Mutational analysis of a nanobody against an SCP domain-containing protein

The target was an SCP domain-containing protein from the Bacteroidota/Chlorobiota group.

Target sequence: MLAEILVALLVTVFSIQEGSHAPIVRHRPDSLEANVVAVVNSVRSDPASFIPAVDRYERHVRSFTKDPTALRRAVLEVRTVLKKLKPLPPLIISDALQAAADLHALDIETYGTMGHIGHDGSDPSTRIAKFGRFTSYGENVTYGHMTAELIVASFLVDEGTPDRGHRKSLLAPNYTAIGVGIGSHVTYSRACVIVVGEP

Starting nanobody, numbered sequentially along the chain: EVQLVESGGGLVQPGGSLRLSCAASGFTIIGFKMAWFRQAPGKEREFVAESRRGRPPRYGASVVGRFTMSRDDSKNTVYLQMNSLRAEDTAVYYCAAFELLGPYQYKGYWGQGTLVTVSS

Backbone model:
């Protein structure tokens, strides 16, 4: 972590070769955060291509699901959705949404928080409003998944949520912006917070 | 058309008090989470207070004990009573309304802000 921060700072300070502006350091290449954004945008640009990942997700969770019928139904449903979905525009990392996602990921890491309500009682609307103004937005949180593919597949299958709100939020054509926060969790090892919105 | 209009800002000395108002039109505040935020020049926007009908207001750590938020549903208005003001309270104060579209999905509305300056 310190070495990653130092490297990013040195690269930013020593972008001397081209004399260009240094990008804002949000995600290191190949970080889990960067990979989650890339997977979400891969699904949006070519939805049917993600179907094998949905099937891998089903195999991964089948042995510990409490409701295999709900899992199977959600998988078949999302396969149909992905086959028919037309390409969607990419979501662009927003400084404001990234800051909101990081804030909640830090809360999860610090306090062992479950769900969307921070230790201070804040909800996503409070956190996002600190950093920007959005016409609409949503937050997705999941725990225990170690790869970007599993994280995104869990939200798209959404077998525990009958209205499929996590799926709908990631596939919403009106959203244009994204932020992704990763935190450790005392019980589940890892949490991922995805915040999406439109300005 | 949804509008939020803040009023009551101004210049006040340290230790003084101000009462801000936010009048809403185009919707009723009853079903909304109403909130106050503030932003000083060059700083991040800071959460000040929020209120939902039927729940106690919640406050930011920097203002708890000094500020009181209230709502008057019959006048479609929320208020922020600011006591024991300090120089650090100098900011533009914004009223916000949040409509819950689904679990943790929101639509937000903002006022134009009212300036509060705390200076001797």
């Amino acid at each position: 972590m310190l070495a990653e921060i130092l490297v990013a700072l040195l690269v930013t300070v020593f972008s001397i070769q081209e004399g260009s502006h240094a990008p804002i350091v949000r995600h290191r290449p190949d970080s889990l955060e960067a990979n989650v954004v890339a997977v979400v945008n891969s699904v949006r640009s070519d939805p049917a291509s993600f179907i094998p990942a949905v099937d891998r997700y089903e195999r991964h969770v089948r042995s510990f699901t409490k409701d295999p019928t709900a899992l199977r139904r959600a998988v078949l449903e999302v396969r149909t959705v992905l086959k028919k979905l037309k390409p969607l525009p990419p979501l662009i990392i927003s400084d404001a949404l990234q800051a909101a996602a990081d804030l909640h990921a830090l809360d999860i890491e610090t306090y062992g928080t479950m769900g969307h309500i921070g230790h201070d009682g804040s909800d996503p609307s409070t956190r996002i409003a600190k950093f920007g103004r959005f016409t609409s937005y949503g937050e997705n949180v999941t725990y225990g998944h170690m790869t970007a593919e599993l994280i995104v597949a869990s939200f798209l299958v959404d077998e525990g949520t009958p209205d499929r709100g996590h799926r709908k939020s990631l596939l919403a054509p009106n959203y244009t912006a994204i932020g992704v926060g990763i935190g450790s969790h005392v019980t589940y090892s890892r949490a991922c917070v995805i915040v999406v919105g439109e300005p | 058309e949804v509008q939020l209009v803040e009023s009551g800002g101004g210049l006040v000395q340290p230790g003084g008090s101000l009462r801000l108002s936010c009048a809403a039109s185009g919707f009723t505040i009853i079903g909304f989470k109403m909130a106050w935020f503030r932003q000083a020049p060059g700083k991040e926007r800071e959460f000040v207070a929020e209120s939902r009908r039927g729940r106690p207001p919640r406050y930011g750590a920097s203002v708890v004990g000094r500020f009181t938020m209230s709502r008057d549903d019959s006048k479609n208005t929320v208020y922020l009573q600011m006591n024991s003001l300090r120089a650090e309270d100098t900011a533009v104060y914004y009223c916000a309304a949040f409509e819950l579209l689904g679990p943790y999905q929101y639509k937000g509305y903002w006022g134009q802000g009212t300036l509060v300056t705390v200076s001797s």

Binding was never measured, and all structures and outcomes described here were computed predictions.

1. The mutation F98R, in CDR3, reduced predicted binding relative to the starting design, which remained the baseline. The binder's Phe98 had rested against target Ser125 and Tyr137, whereas the mutant could not be placed reliably. A flexible, charged side chain was probably a poor substitute for a flat, nonpolar ring.

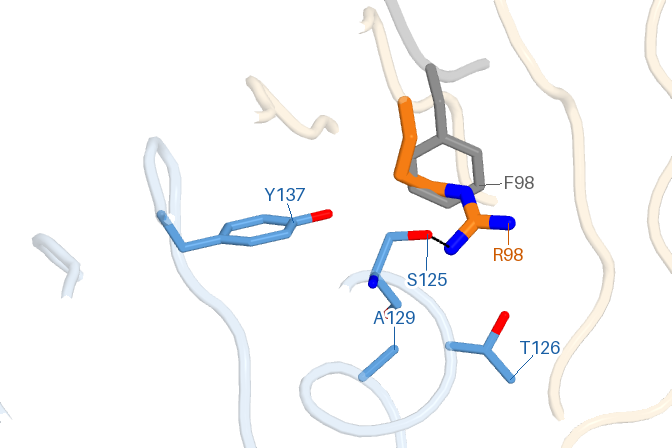
F98R beside target Ser125 and Tyr137, with the old side chain gray, the new one orange and target residues blue. Each close-up shows one of several predicted models, with close polar atoms joined by dashes; a bond that most other predictions lack is treated as absent in the text.

2. The candidate E50S/F98D was predicted to bind more weakly and was discarded. Glu50 in CDR2 had hydrogen-bonded to target Thr126, which serine may have been too short to reach, while aspartate replaced the Phe98 ring with a charge. No dependable binding mode emerged, and either mutation could have been responsible.

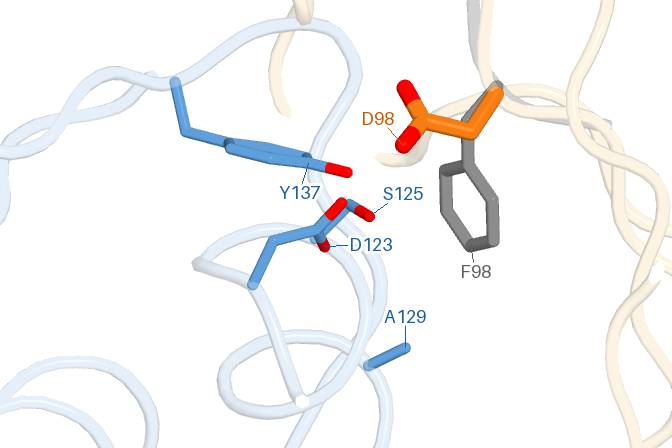
F98D, overlaid on the baseline pose, with target Asp123, Ser125 and Tyr137.

3. R58W/Y104L was computed to be unfavorable, and the baseline stood. Arg58 in CDR2 had hydrogen-bonded to the backbone of target Asp120, and Tyr104 in CDR3 had lain against target His116, Ile117 and Pro124. The new contacts were uncertain, although a rigid indole would be unlikely to reproduce arginine's hydrogen-bonding geometry.

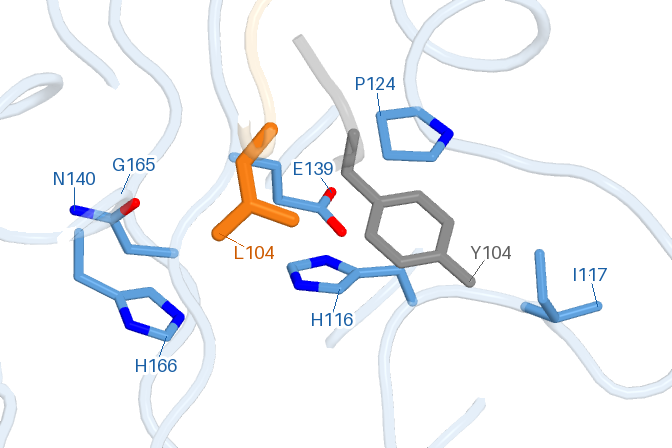
Y104L among target His116, Ile117, Pro124 and Glu139.

4. With E50Y/Y104T, predicted binding was reduced, and neither mutation was kept. A bulky ring replaced the carboxylate that had bonded to target Thr126, and a β-branched residue entered where the binder's backbone paired with target Glu139. Either might have disturbed the fit, but the modelled complex was too uncertain to tell.

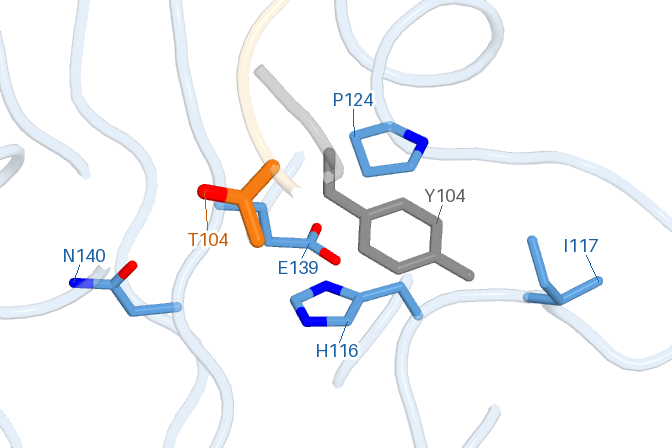
Y104T, overlaid on the baseline pose, with target His116, Pro124 and Glu139.

5. The single mutation R58K was predicted to weaken binding and was not retained. The binder's Arg58 had lain along target Gly121 and Ser122 while bonding to the Asp120 backbone, and with lysine the nanobody had no well-defined placement. Because charge was conserved, the reach and flat guanidinium group of arginine probably mattered.

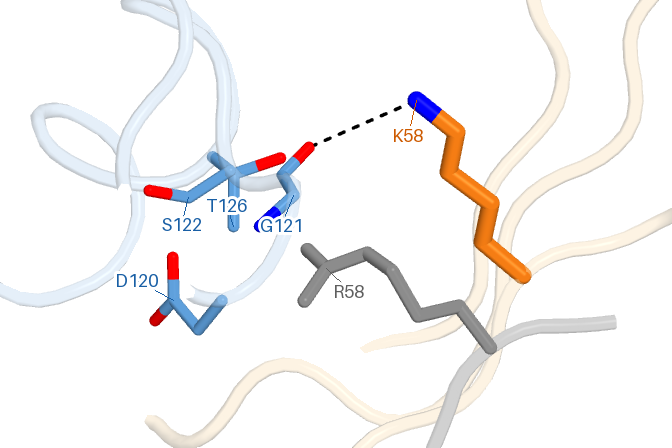
R58K beside target Asp120, Gly121 and Ser122.

6. R53Y/Y104G improved predicted binding and became the baseline. Position 53 in CDR2 made no persistent target contact before or after. The binder's Gly104 gave up the tyrosine's packing but kept the main-chain hydrogen bond to target Glu139, suggesting that the backbone mattered more than the ring. Elsewhere, binder Lys107 eased away from target Thr135, and binder Glu50 came near the like-charged target Asp123. These contacts did not explain the gain, and neither mutation could be credited alone.

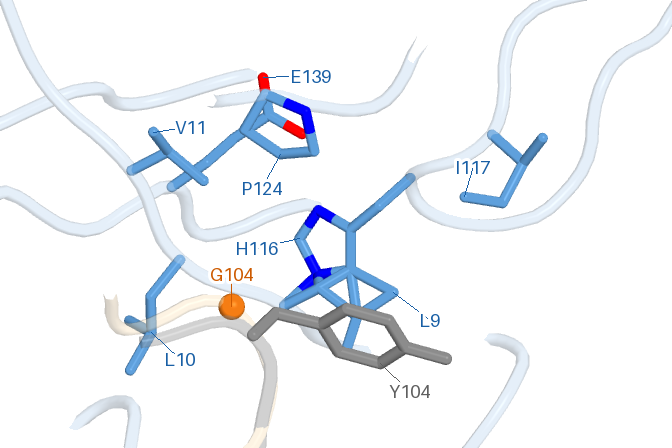
Y104G with target His116, Ile117, Pro124 and Glu139.

7. The CDR3 candidate P103I/G104S was predicted to bind more weakly and was set aside. Binder Pro103 had only grazed target Leu9 and Asp163, and Gly104 had bonded through its backbone. The mutant's contacts could not be assigned, but replacing both a rigid proline and a flexible glycine may have reshaped the loop.

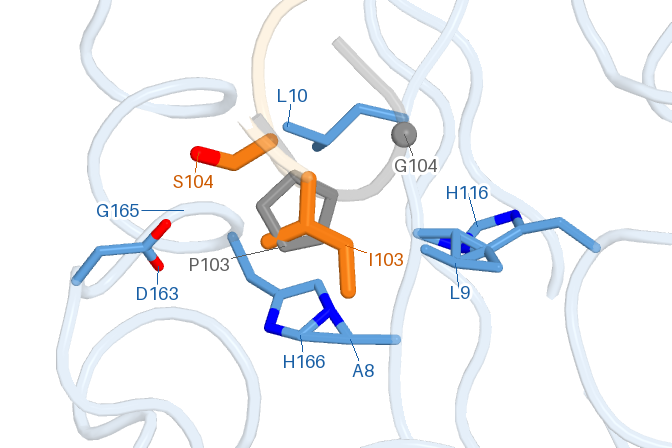
P103I/G104S, overlaid on the baseline pose, with target Leu9, His116 and Asp163.

8. Y106D, in CDR3, greatly reduced predicted binding and was dropped. The binder's Tyr106 had hydrogen-bonded to target Asp123, nestled against Pro124, Ser125 and Tyr137, and paired with the Tyr137 backbone. Aspartate yielded no reliable complex, plausibly because it removed the ring and introduced a negative charge in the neighborhood of Asp123.

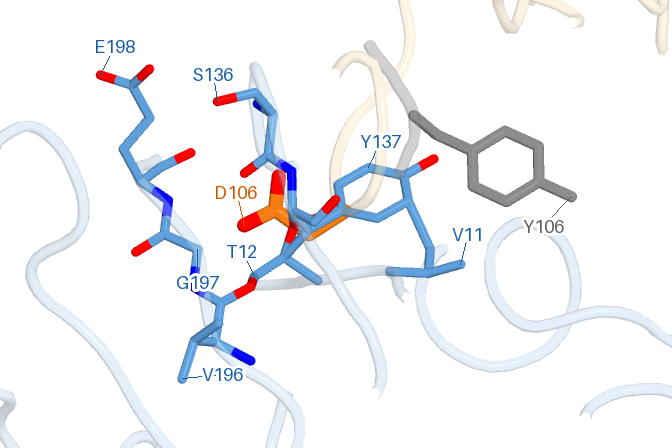
Y106D, overlaid on the baseline pose, with target Ser136, Tyr137 and Glu198.

9. K107L was computed to be strongly unfavorable, leaving the baseline in place. Lys107 in CDR3 had made only glancing contact with target Thr135 and Ser136, and the mutant's orientation was unresolved, so contacts did not account for so large an effect. The position may prefer a polar or positively charged side chain.

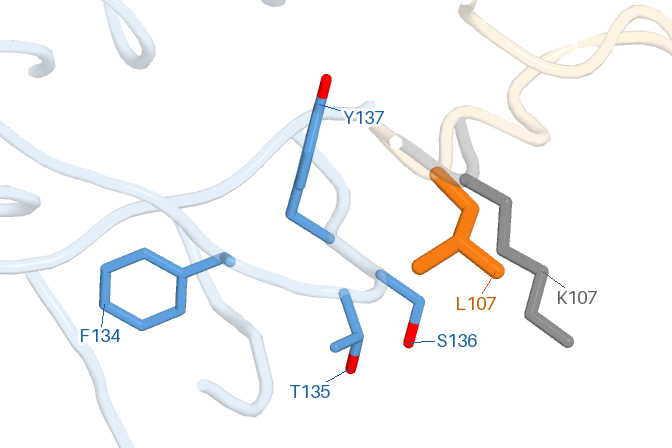
K107L, overlaid on the baseline pose, with target Thr135 and Ser136.

10. For R58K/F98S, predicted binding was reduced, and the pair was not carried forward. Binder Arg58 had bonded to the backbone of target Asp120 and Gly121, while binder Phe98 covered target Ser125. The new arrangement was uncertain, but the outcome agreed with the earlier single mutations at both positions.

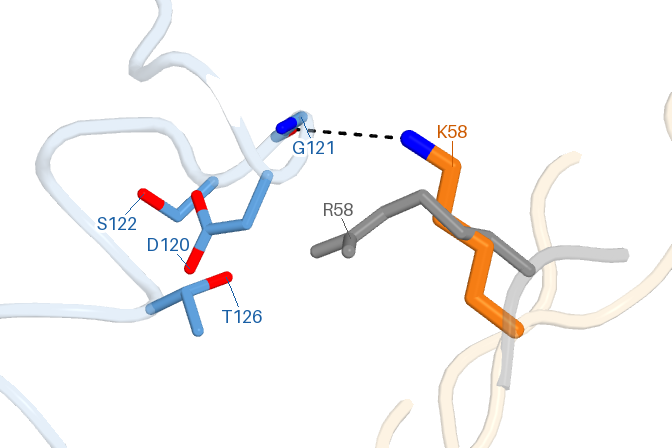
R58K near target Asp120, Gly121, Ser122 and Thr126.

11. The candidate R58A/G104N was predicted to bind far more weakly and was rejected. Alanine could not supply arginine's hydrogen bonds to the target loop, and asparagine may have hindered the backbone pairing with target Glu139. The mutant lacked a trustworthy pose, and the two effects could not be separated.

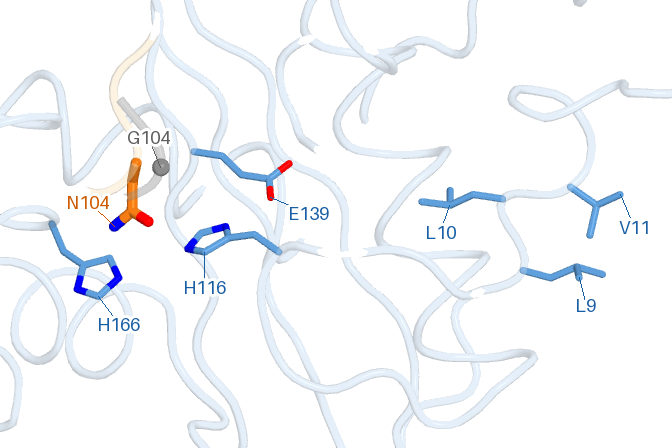
G104N with target His116, Glu139 and His166.

12. Q105R, in CDR3, greatly improved predicted binding and was adopted as the baseline. Binder Gln105 had hydrogen-bonded to the backbone of target Gly165. Arg105 instead leaned on Gly165 and formed a salt bridge with target Asp163. This charge pairing was the likely source of the gain, apparently outweighing the proximity of the positive target Lys168.

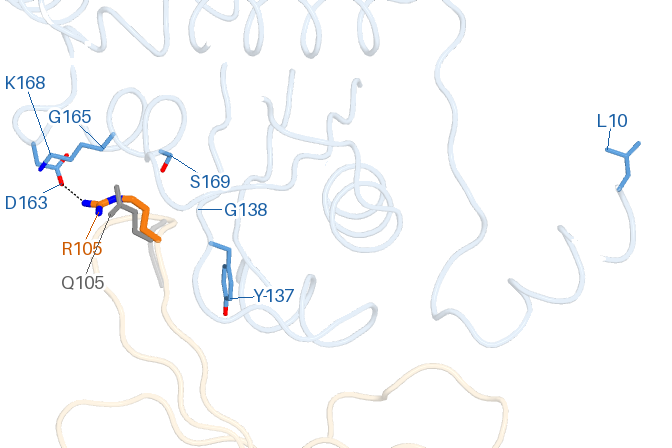
Q105R with target Asp163, Gly165 and Lys168.

13. E50Q/P103S was computed to be highly unfavorable and was not kept. Binder residue 50 only brushed target Thr126 in either form. Binder Ser103 gained a hydrogen bond to target Asp163 and contact with Gly165, while binder Arg105 moved against target Lys168 and binder Tyr106 lost its packing with target Asp123. Closer like charges, or loss of the proline's rigidity or the glutamate's charge, may have cost more than the added bond returned.

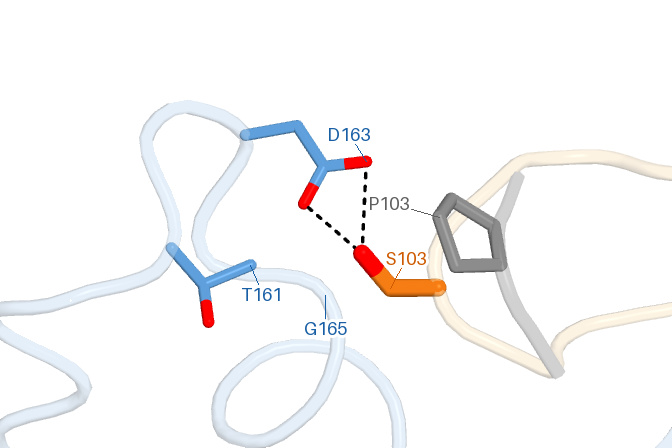
P103S with target Thr161, Asp163 and Gly165.

14. P103G/Y106V reduced predicted binding, so the baseline was retained. Binder Gly103, like the proline, scarcely met the target. Binder Val106 preserved contact with target Ser125 and Tyr137, including the backbone bond, but no longer engaged Asp123 or Pro124. Valine's shorter reach and missing hydroxyl offered one explanation, and a looser loop another.

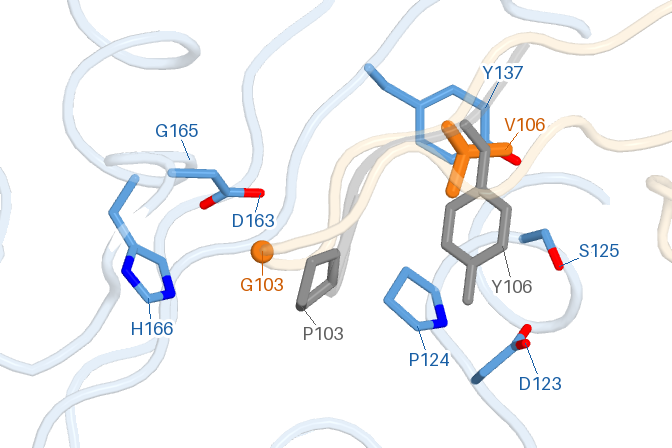
P103G/Y106V with target Asp123, Ser125, Tyr137 and Asp163.

15. The CDR3 candidate K107R/G108S was predicted to bind more tightly and became the baseline. Arg107 kept the positive charge and the light contact with target Thr135 and Ser136. Ser108 maintained the backbone bond to target Thr135 and added a hydrogen bond to target Tyr137. That bond may have helped, although the mutations were not tested separately.

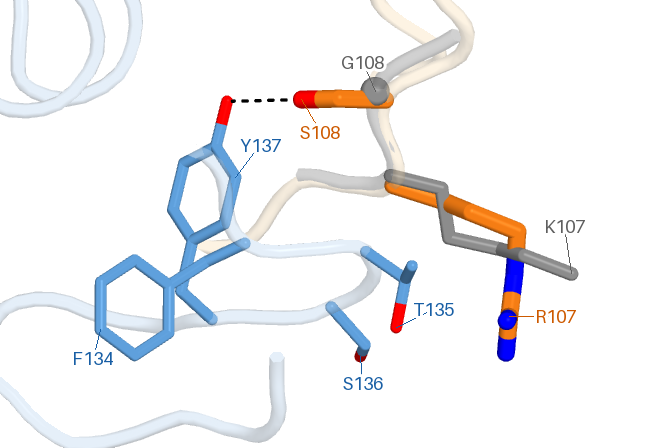
K107R/G108S with target Thr135, Ser136 and Tyr137.

The best design overall carried R53Y/Y104G/Q105R/K107R/G108S. Its interface was modelled with confidence, and it was predicted to bind far more tightly than the starting nanobody.

Final sequence: EVQLVESGGGLVQPGGSLRLSCAASGFTIIGFKMAWFRQAPGKEREFVAESRYGRPPRYGASVVGRFTMSRDDSKNTVYLQMNSLRAEDTAVYYCAAFELLGPGRYRSYWGQGTLVTVSS

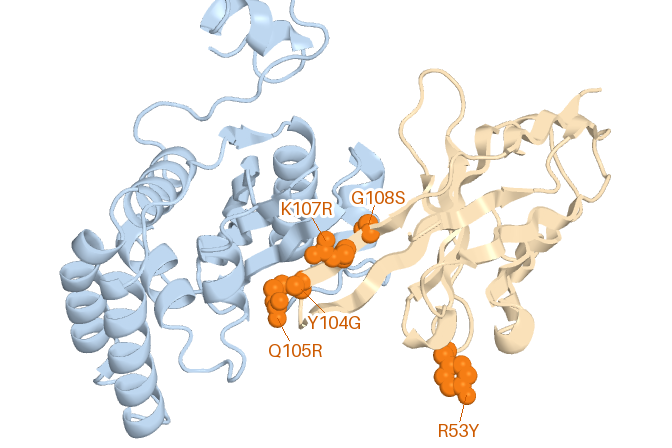
The final complex, with the target pale blue, the binder pale orange and the mutated side chains as orange spheres.

Against this target, the predictions favored a CDR3 whose backbone at positions 104, 106 and 108 paired with the target strand at Glu139, Tyr137 and Thr135. The clearest side-chain preferences in the binder were arginine at 105 to reach target Asp163, tyrosine at 106 to span target Asp123 and Tyr137, phenylalanine at 98 over target Ser125, and arginine at 58 for the backbone of target Asp120. A positive residue appeared to suit position 107, while support for Tyr53, Pro103, Gly104 and Ser108 came only from paired mutations.

Around these positions, binder Lys33 and Arg52 formed salt bridges with target Asp123, and framework Phe37, Arg45, Phe47, Tyr94 and Trp110 covered the target between Thr126 and Arg133, though none was varied. The predictions argued against trading the rings at 98 or 106 for charged groups, replacing Arg58 even with lysine, or placing leucine at 107. With less certainty, they also favored leaving Glu50 and the Pro103–Gly104 segment intact.